# Designing a minibinder against a CarD family regulator

An exposed β-strand poses a particular chemical problem: a partner has to displace water from its backbone while accommodating the mixed charged and hydrophobic side chains around it. The site on this CarD family transcriptional regulator from Neglectibacter timonensis combined such a strand with neighbouring loops and helices.

Target sequence: MFQLGEHVMHPQQGVCKITDRITMDAREYYVLSPLSDHKLKLYIPILSSKKIGVRVLASEAELRSLYQEAEQADTPWIADRNARFRLYDESVQNGDLLEILKLSKMLHARRKEKLLTGRDKSFLDCVSRCTLSEFNFVCSGIS

Starting binder, 65 residues: RKFRFYYRKKGKKFIFELVIKDKDGNEEDPIFFEYENDDKKDPDDDDFRKYVDLLKKLALLILAQ

Predicted starting complex, target first:
Amino acid sequence: MFQLGEHVMHPQQGVCKITDRITMDAREYYVLSPLSDHKLKLYIPILSSKKIGVRVLASEAELRSLYQEAEQADTPWIADRNARFRLYDESVQNGDLLEILKLSKMLHARRKEKLLTGRDKSFLDCVSRCTLSEFNFVCSGIS
Amino acid sequence: RKFRFYYRKKGKKFIFELVIKDKDGNEEDPIFFEYENDDKKDPDDDDFRKYVDLLKKLALLILAQ
Repeated sequence: MFQLGEHVMHPQQGVCKITDRITMDAREYYVLSPLSDHKLKLYIPILSSKKIGVRVLASEAELRSLYQEAEQADTPWIADRNARFRLYDESVQNGDLLEILKLSKMLHARRKEKLLTGRDKSFLDCVSRCTLSEFNFVCSGIS
Repeated sequence: RKFRFYYRKKGKKFIFELVIKDKDGNEEDPIFFEYENDDKKDPDDDDFRKYVDLLKKLALLILAQ
């Protein structure tokens, strides 16, 4: 259960602040305010928040350790499109930051060859923005 | 079709609603996005398109489960 004023990670928006907890039509919602877009409010059902991929922020120590681990990991290209796309969905759904960083590394290496599908590019753009948002908030104090 | 989104304008706000059905056809709790400019202008077509794309990406994420 997240608290009011807590910062959380949203898989599409990056770092968000929980600004309210409300009830609509007998359902409880978090109100999320993305740091990247002050004009936007997201109303996320509390019971679905984990399923949507909303999670606690990693600690600075955890982030630095995960980035170092991903940097050292071997990330060979996964040619099977369906296998690759499944990993994208699972990594975001589970909030598996290490897997997200490894997949991002794989995709960055491949991108120079102009062989990425639209789905590959969409995933890379989204997770790059979100992981940068988290790192900047947690490690650099930039919001 | 496993998801639909709806939108309406209410004053200076766009309100987007994402309605998703599970594997059995039951509706899950809807997700809402509320967009409001800083009291300067109504949202433009680029703002609208951006948030529609956001809702589609969120729906695909949920449906992958």

The binder laid its third strand along the target's Lys39 to Tyr43, while its helix and tail reached toward the target's Ile52 and Val92. All structures and binding effects here were computed, so however plausible, they remain unmeasured predictions. Each variant was built on the running best and compared with it, and every replacement was in the binder.

## 1. p.Glu28Asn/p.Tyr35Trp/p.Ala64Val

In the binder's third strand, Glu28 formed a salt bridge with target Lys51, and Tyr35 lay against target Lys39. Ala64, in the tail, touched target Asp89.

The combination was predicted to be harmless but brought no gain, so it was set aside. Trp35 and Val64 kept the same partners, while Asn28 only grazed Lys51, suggesting that the salt bridge was dispensable.

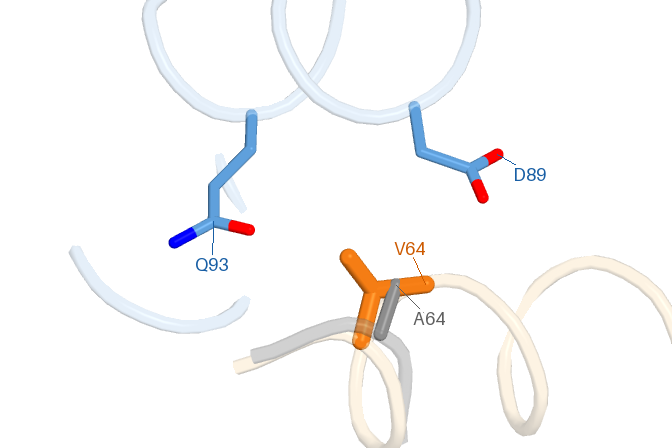
Binder p.Ala64Val beside target Asp89 and Gln93, with the old side chain gray, the new one orange and target residues blue. Dashes in these pictures mark polar contacts in a single prediction; a bond that most other predictions lack is treated as absent in the text.

## 2. p.Asp29Asn/p.Phe33Leu

Further along that strand, binder Asp29 paired with target Arg27 and rested on target Pro45. Binder Phe33 covered target Leu40 and Leu42.

Computed binding went down, and the variant was dropped. Its placement was too uncertain to read contacts from. Asparagine resembles aspartate but lacks the charge, a possible cause that could not be separated from shrinking Phe33.

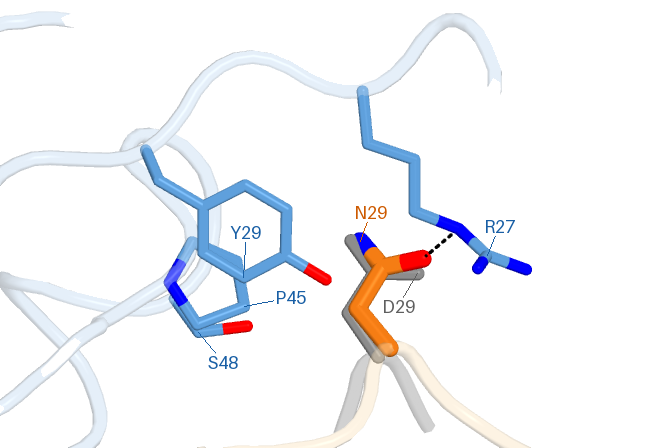
Binder p.Asp29Asn with target Arg27, Tyr29, Pro45 and Ser48.

## 3. p.Asp29Leu/p.Leu54Val/p.Gln65Asn

Alongside Asp29, this variant changed the binder's helical Leu54, which brushed target Gln13 and Leu40, and its terminal Gln65, which touched target Gln93 and hydrogen-bonded to the backbone of target Lys51.

These replacements were predicted to be very harmful, and no reliable docking emerged. Leucine cannot pair with arginine, valine favors helices less than leucine, and asparagine has a shorter reach than glutamine. Any of these might have contributed.

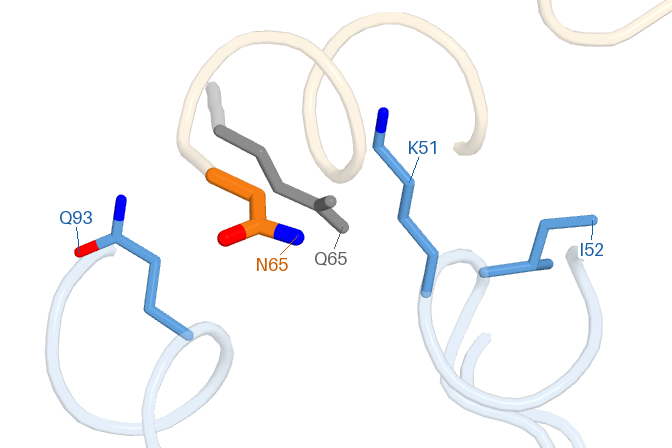
Binder p.Gln65Asn near target Lys51, Ile52 and Gln93.

## 4. p.Glu28Lys

This replacement reversed the charge of binder Glu28, the salt-bridge partner of target Lys51.

Computed binding fell, leaving the starting design as the running best. Lys28 put a positive charge close to Lys51. Since neutral asparagine had been tolerated in variant 1, repulsion seemed a likelier cause than the missing bridge.

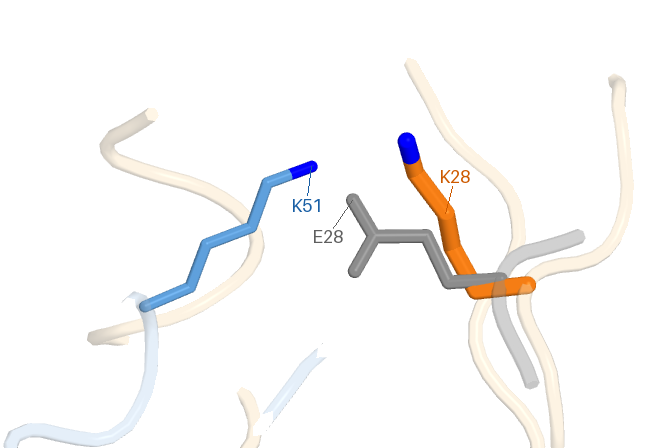
Binder p.Glu28Lys next to target Lys51.

## 5. p.Asp29Trp/p.Ile31Tyr/p.Asp38Trp

Aromatics replaced binder Asp29, beside target Arg27; binder Ile31, which nestled against target Pro45 and Ile52; and the binder's loop residue Asp38, which touched target Lys39.

The set was predicted to be harmful and was discarded. The model could not position it with confidence. Crowding near Pro45 was plausible, as was the loss of acids facing basic target residues.

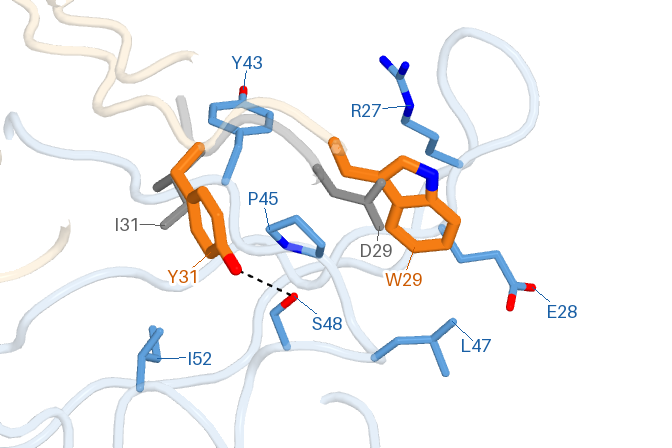
Binder p.Ile31Tyr/p.Asp29Trp amid target Arg27, Tyr43, Pro45, Ser48 and Ile52.

## 6. p.Phe32Ile/p.Tyr51Val

Binder Phe32 contacted target Met24, Tyr29 and Tyr43, pairing with the last through the backbone. In the binder's helix, Tyr51 hydrogen-bonded to target Asp37 and touched target Leu40.

Computed binding hardly moved, and the running best stood. Ile32 kept the backbone pairing and the packing on Met24 and Tyr43. Val51 made no lasting contact, though binder Tyr35 now reached Leu40. Neither original ring appeared essential.

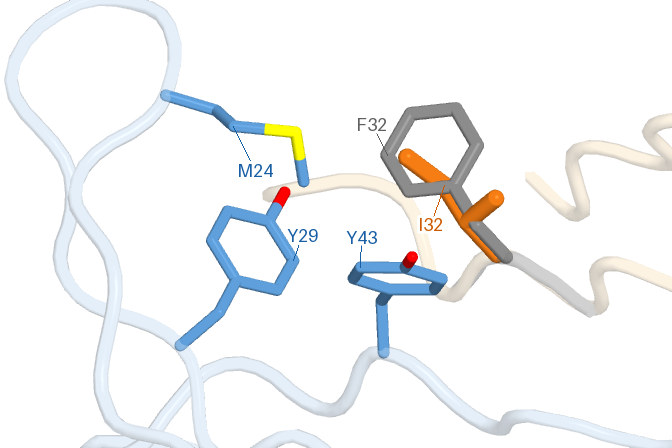
Binder p.Phe32Ile with target Met24, Tyr29 and Tyr43.

## 7. p.Glu17Lys/p.Ile62Leu

Glu17, in the binder's second strand, had no stable partner on the target. Ile62, in its helix, sat against target Ile52.

Computed binding went up, making this the new running best. Leu62 still met Ile52 and Lys17 found no steady partner, so the contacts did not explain the gain. A longer-range charge effect was conceivable.

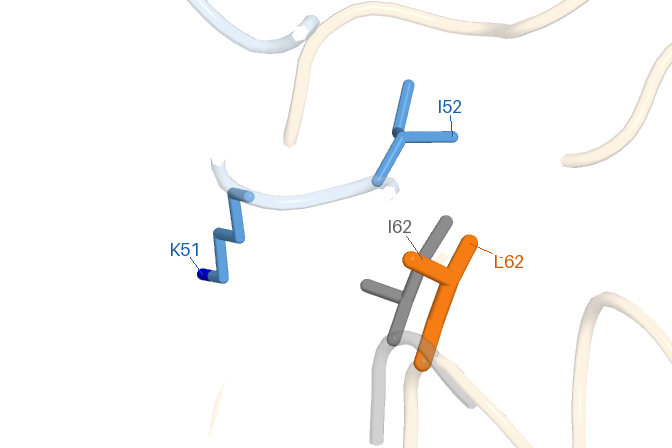
Binder p.Ile62Leu beside target Lys51 and Ile52.

## 8. p.Pro30Ala/p.Leu60Arg/p.Leu61Met

The backbone of binder Pro30 hydrogen-bonded to target Tyr29. In the binder's helix, Leu60 had no regular target contact, while Leu61 touched target Pro11 and Val92.

Together these were predicted to be helpful, and all were carried forward. Ala30 kept the hydrogen bond, and Met61 extended the packing to target Ile52. Binder Glu27 gained a salt bridge with target Arg27, and binder Asp29 a hydrogen bond to target Ser48. Flexible methionine and a proline-free strand may have improved the fit, despite Arg60 approaching the like-charged target Arg119.

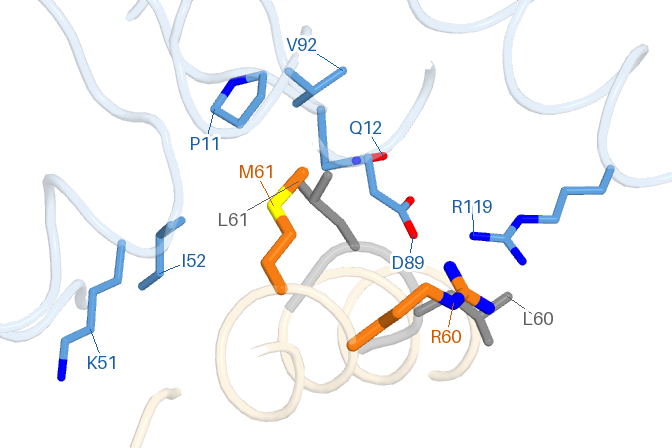
Binder p.Leu61Met/p.Leu60Arg with target Pro11, Ile52, Val92 and Arg119.

## 9. p.Asp29Glu/p.Met61Phe/p.Leu62Gln

Binder Asp29 now engaged target Arg27, Pro45 and Ser48. Binder Met61 spanned target Pro11, Ile52 and Val92, and binder Leu62 lay against target Lys51 and Ile52.

Computed binding dropped sharply, and the variant was rejected. Glu29 kept the charge but lost the Arg27 bridge, Phe61 retained only Val92, and polar Gln62 merely skimmed the surface. Binder Ile31 also left Ile52, so the loss of hydrophobic cover there probably contributed.

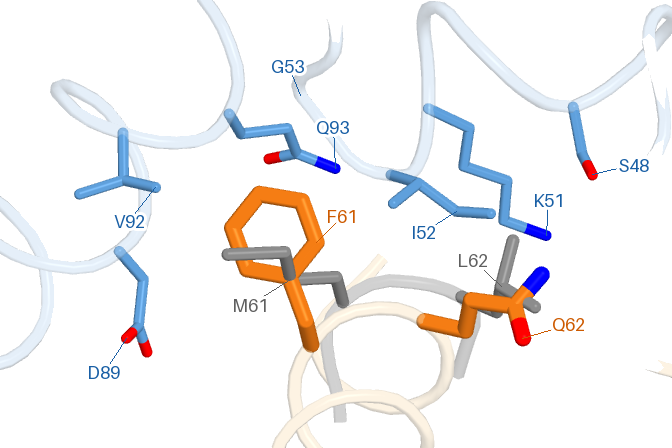
Binder p.Met61Phe/p.Leu62Gln near target Lys51, Ile52, Val92 and Gln93.

## 10. p.Glu34Lys/p.Gln65Glu

Binder Glu34 paired with the backbone of target Lys41 and both touched and hydrogen-bonded to target Tyr43. Binder Gln65 leaned on target Lys51.

The pair was predicted to be harmful and was not kept. Lys34 preserved the backbone pairing but lost the hydrogen bond to Tyr43, and Glu65 drifted out of contact. Lysine cannot accept a hydrogen bond as a carboxylate does, which may account for some of the decline.

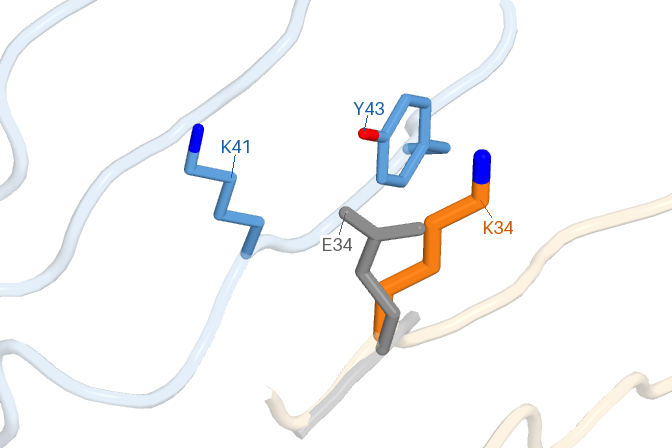
Binder p.Glu34Lys alongside target Lys41 and Tyr43.

## 11. p.Glu27Trp/p.Leu58Thr

The binder's loop residue Glu27 formed a salt bridge with target Arg27. Its helical Leu58 lightly touched target His10, Gln12 and Ile52.

With computed binding essentially unchanged, the running best stayed. Trp27 found no lasting partner, while Thr58 settled against Ile52. Binder Asp29 traded its previous contacts for a backbone hydrogen bond to Arg27. Either the salt bridges were dispensable here or new packing offset their loss.

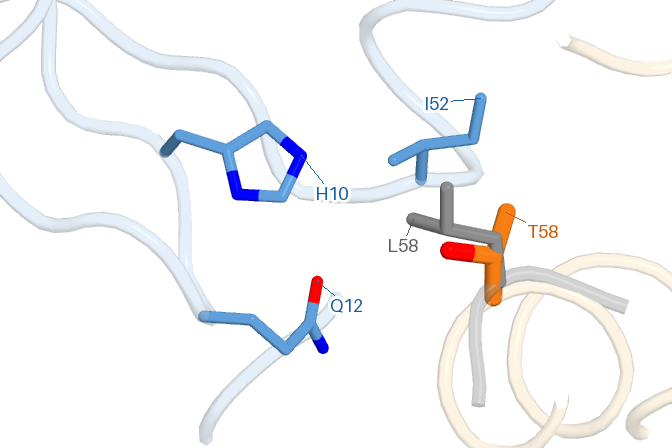
Binder p.Leu58Thr with target His10, Gln12 and Ile52.

## 12. p.Ile31Pro/p.Glu36Gln/p.Arg60Lys

In the binder's third strand, Ile31 contacted target Pro45 and Ile52, and Glu36 paired with the backbone of target Lys39. Binder Arg60 lay near target Arg119.

A large fall in computed binding ruled this variant out. Pro31 and Gln36 kept their partners, and Lys60 had none. However, the hydrogen bonds from binder Asp29 to target Ser48 and binder Ala30 to target Tyr29 vanished. Proline, with its constrained backbone and no amide hydrogen, may have distorted the strand.

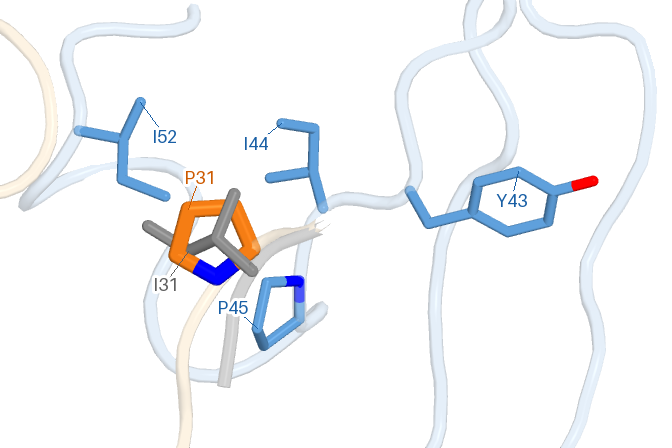
Binder p.Ile31Pro beside target Tyr43, Ile44, Pro45 and Ile52.

## 13. p.Leu62Ile

Binder Leu62, resting on target Lys51 and Ile52, reverted to the starting residue.

This was predicted to be helpful and became the running best. Ile62 contacted target Ser48 and Ile52, binder Leu58 closed onto Ile52, and binder Met61 gained a backbone hydrogen bond to target Gln93. The β-branched shape apparently seated the helix better. That hinted that Lys17 lay behind the gain in variant 7, although the surrounding sequence had since changed.

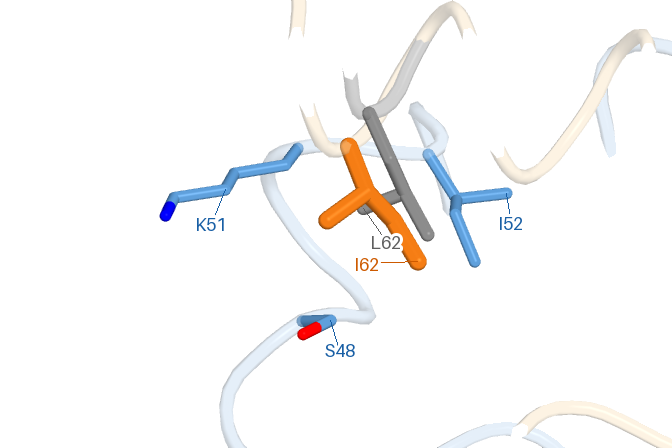
Binder p.Leu62Ile with target Ser48, Lys51 and Ile52.

## 14. p.Phe32Ala/p.Phe33Ala/p.Ala64Leu

Binder Phe32 covered target Met24, Tyr29 and Tyr43, and binder Phe33 covered target Leu40 and Leu42. In the tail, Ala64 only grazed target Gln93.

Computed binding rose, and all three replacements were retained. Ala32 kept its backbone pairing and contact with Tyr43, Ala33 made little contact, and Leu64 packed against target Asp89 and Gln93. The strand seemed to depend more on its backbone than on these rings, while the larger tail residue may have added useful packing.

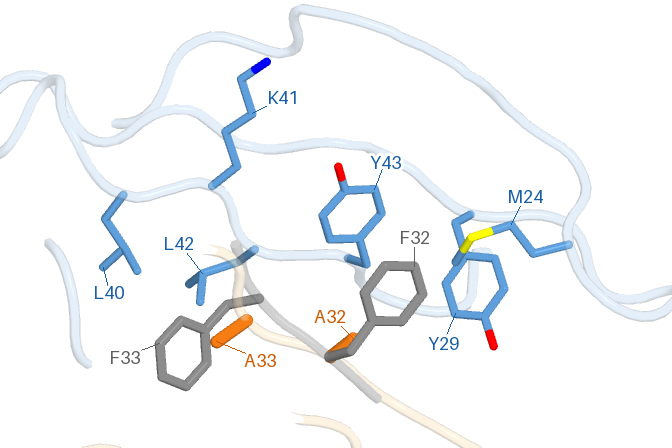
Binder p.Phe32Ala/p.Phe33Ala facing target Met24, Tyr29, Leu40, Leu42 and Tyr43.

## 15. p.Ala32Phe/p.Asp38Glu/p.Leu64Val

Binder Ala32 lay against target Tyr43, binder Asp38 now formed a salt bridge with target Lys39, and binder Leu64 touched target Asp89 and Gln93.

The changes were predicted to be harmful and were dropped. Phe32 regained target Met24 and Tyr29, but Glu38 lost the bridge and Val64 scarcely reached Gln93. A salt bridge between binder Lys17 and target Asp25 also disappeared. The restored ring apparently could not compensate, and may itself have shifted the fit.

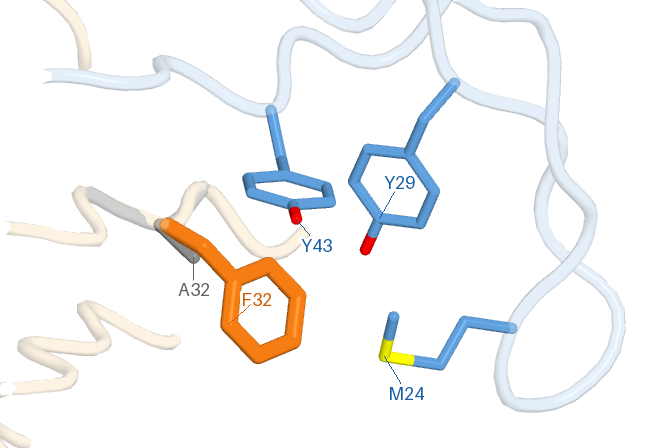
Binder p.Ala32Phe with target Met24, Tyr29 and Tyr43.

## 16. p.Leu18Ile/p.Ile31Ala/p.Leu55Val

Binder Ile31 rested on target Pro45. Leu18, in the binder's second strand, and Leu55, in its helix, made no persistent target contact.

Computed binding went down steeply, and no trustworthy arrangement of the complex was found. Alanine may have left a gap at Pro45, or the other replacements may have disturbed the binder's own fold.

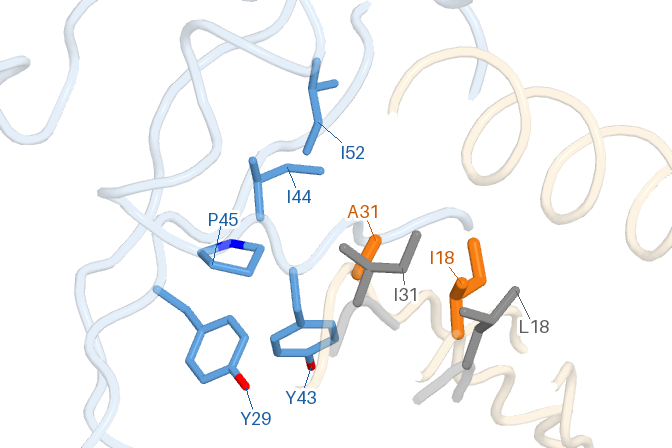
Binder p.Ile31Ala/p.Leu18Ile, shown with target Tyr29, Tyr43, Pro45 and Ile52.

## The final design and what the target favored

Variant 14 was the overall best, with a confidently modelled interface and predicted binding far above the start. It carried p.Glu17Lys/p.Pro30Ala/p.Phe32Ala/p.Phe33Ala/p.Leu60Arg/p.Leu61Met/p.Ala64Leu.

Final sequence: RKFRFYYRKKGKKFIFKLVIKDKDGNEEDAIAAEYENDDKKDPDDDDFRKYVDLLKKLARMILLQ

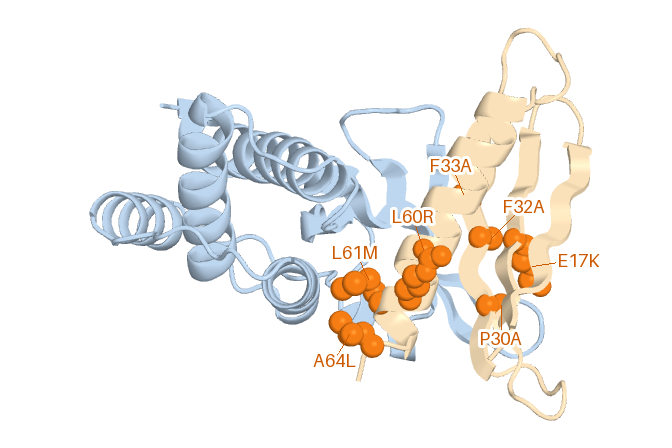
The whole final complex, with the target pale blue, the binder pale orange and side chains that differ from the start as orange spheres.

The predictions favored a regular strand, with binder positions 32, 34 and 36 pairing with the backbone of target Tyr43, Lys41 and Lys39. Alanine sufficed at binder positions 32 and 33. Every variant that replaced binder Asp29 or Ile31, both beside target Pro45, fared worse, although neither was changed alone.

On the helix side, the models favored aliphatic side chains: binder Leu58 and Ile62 on target Ile52, with Met61 and Leu64 around target Asp89, Val92 and Gln93. The preference for isoleucine over leucine at 62 was tested directly. Less certainly, they favored complementary polar groups, with binder Lys17 facing target Asp25, Asp29 facing Arg27, Glu34 facing Tyr43 and Asp38 facing Lys39.

The clearest thing to avoid was a positive charge at binder position 28, beside target Lys51. From combined replacements, the predictions also argued against proline, alanine or tyrosine at binder position 31, lysine at 34, and a ring at 61 together with a polar side chain at 62.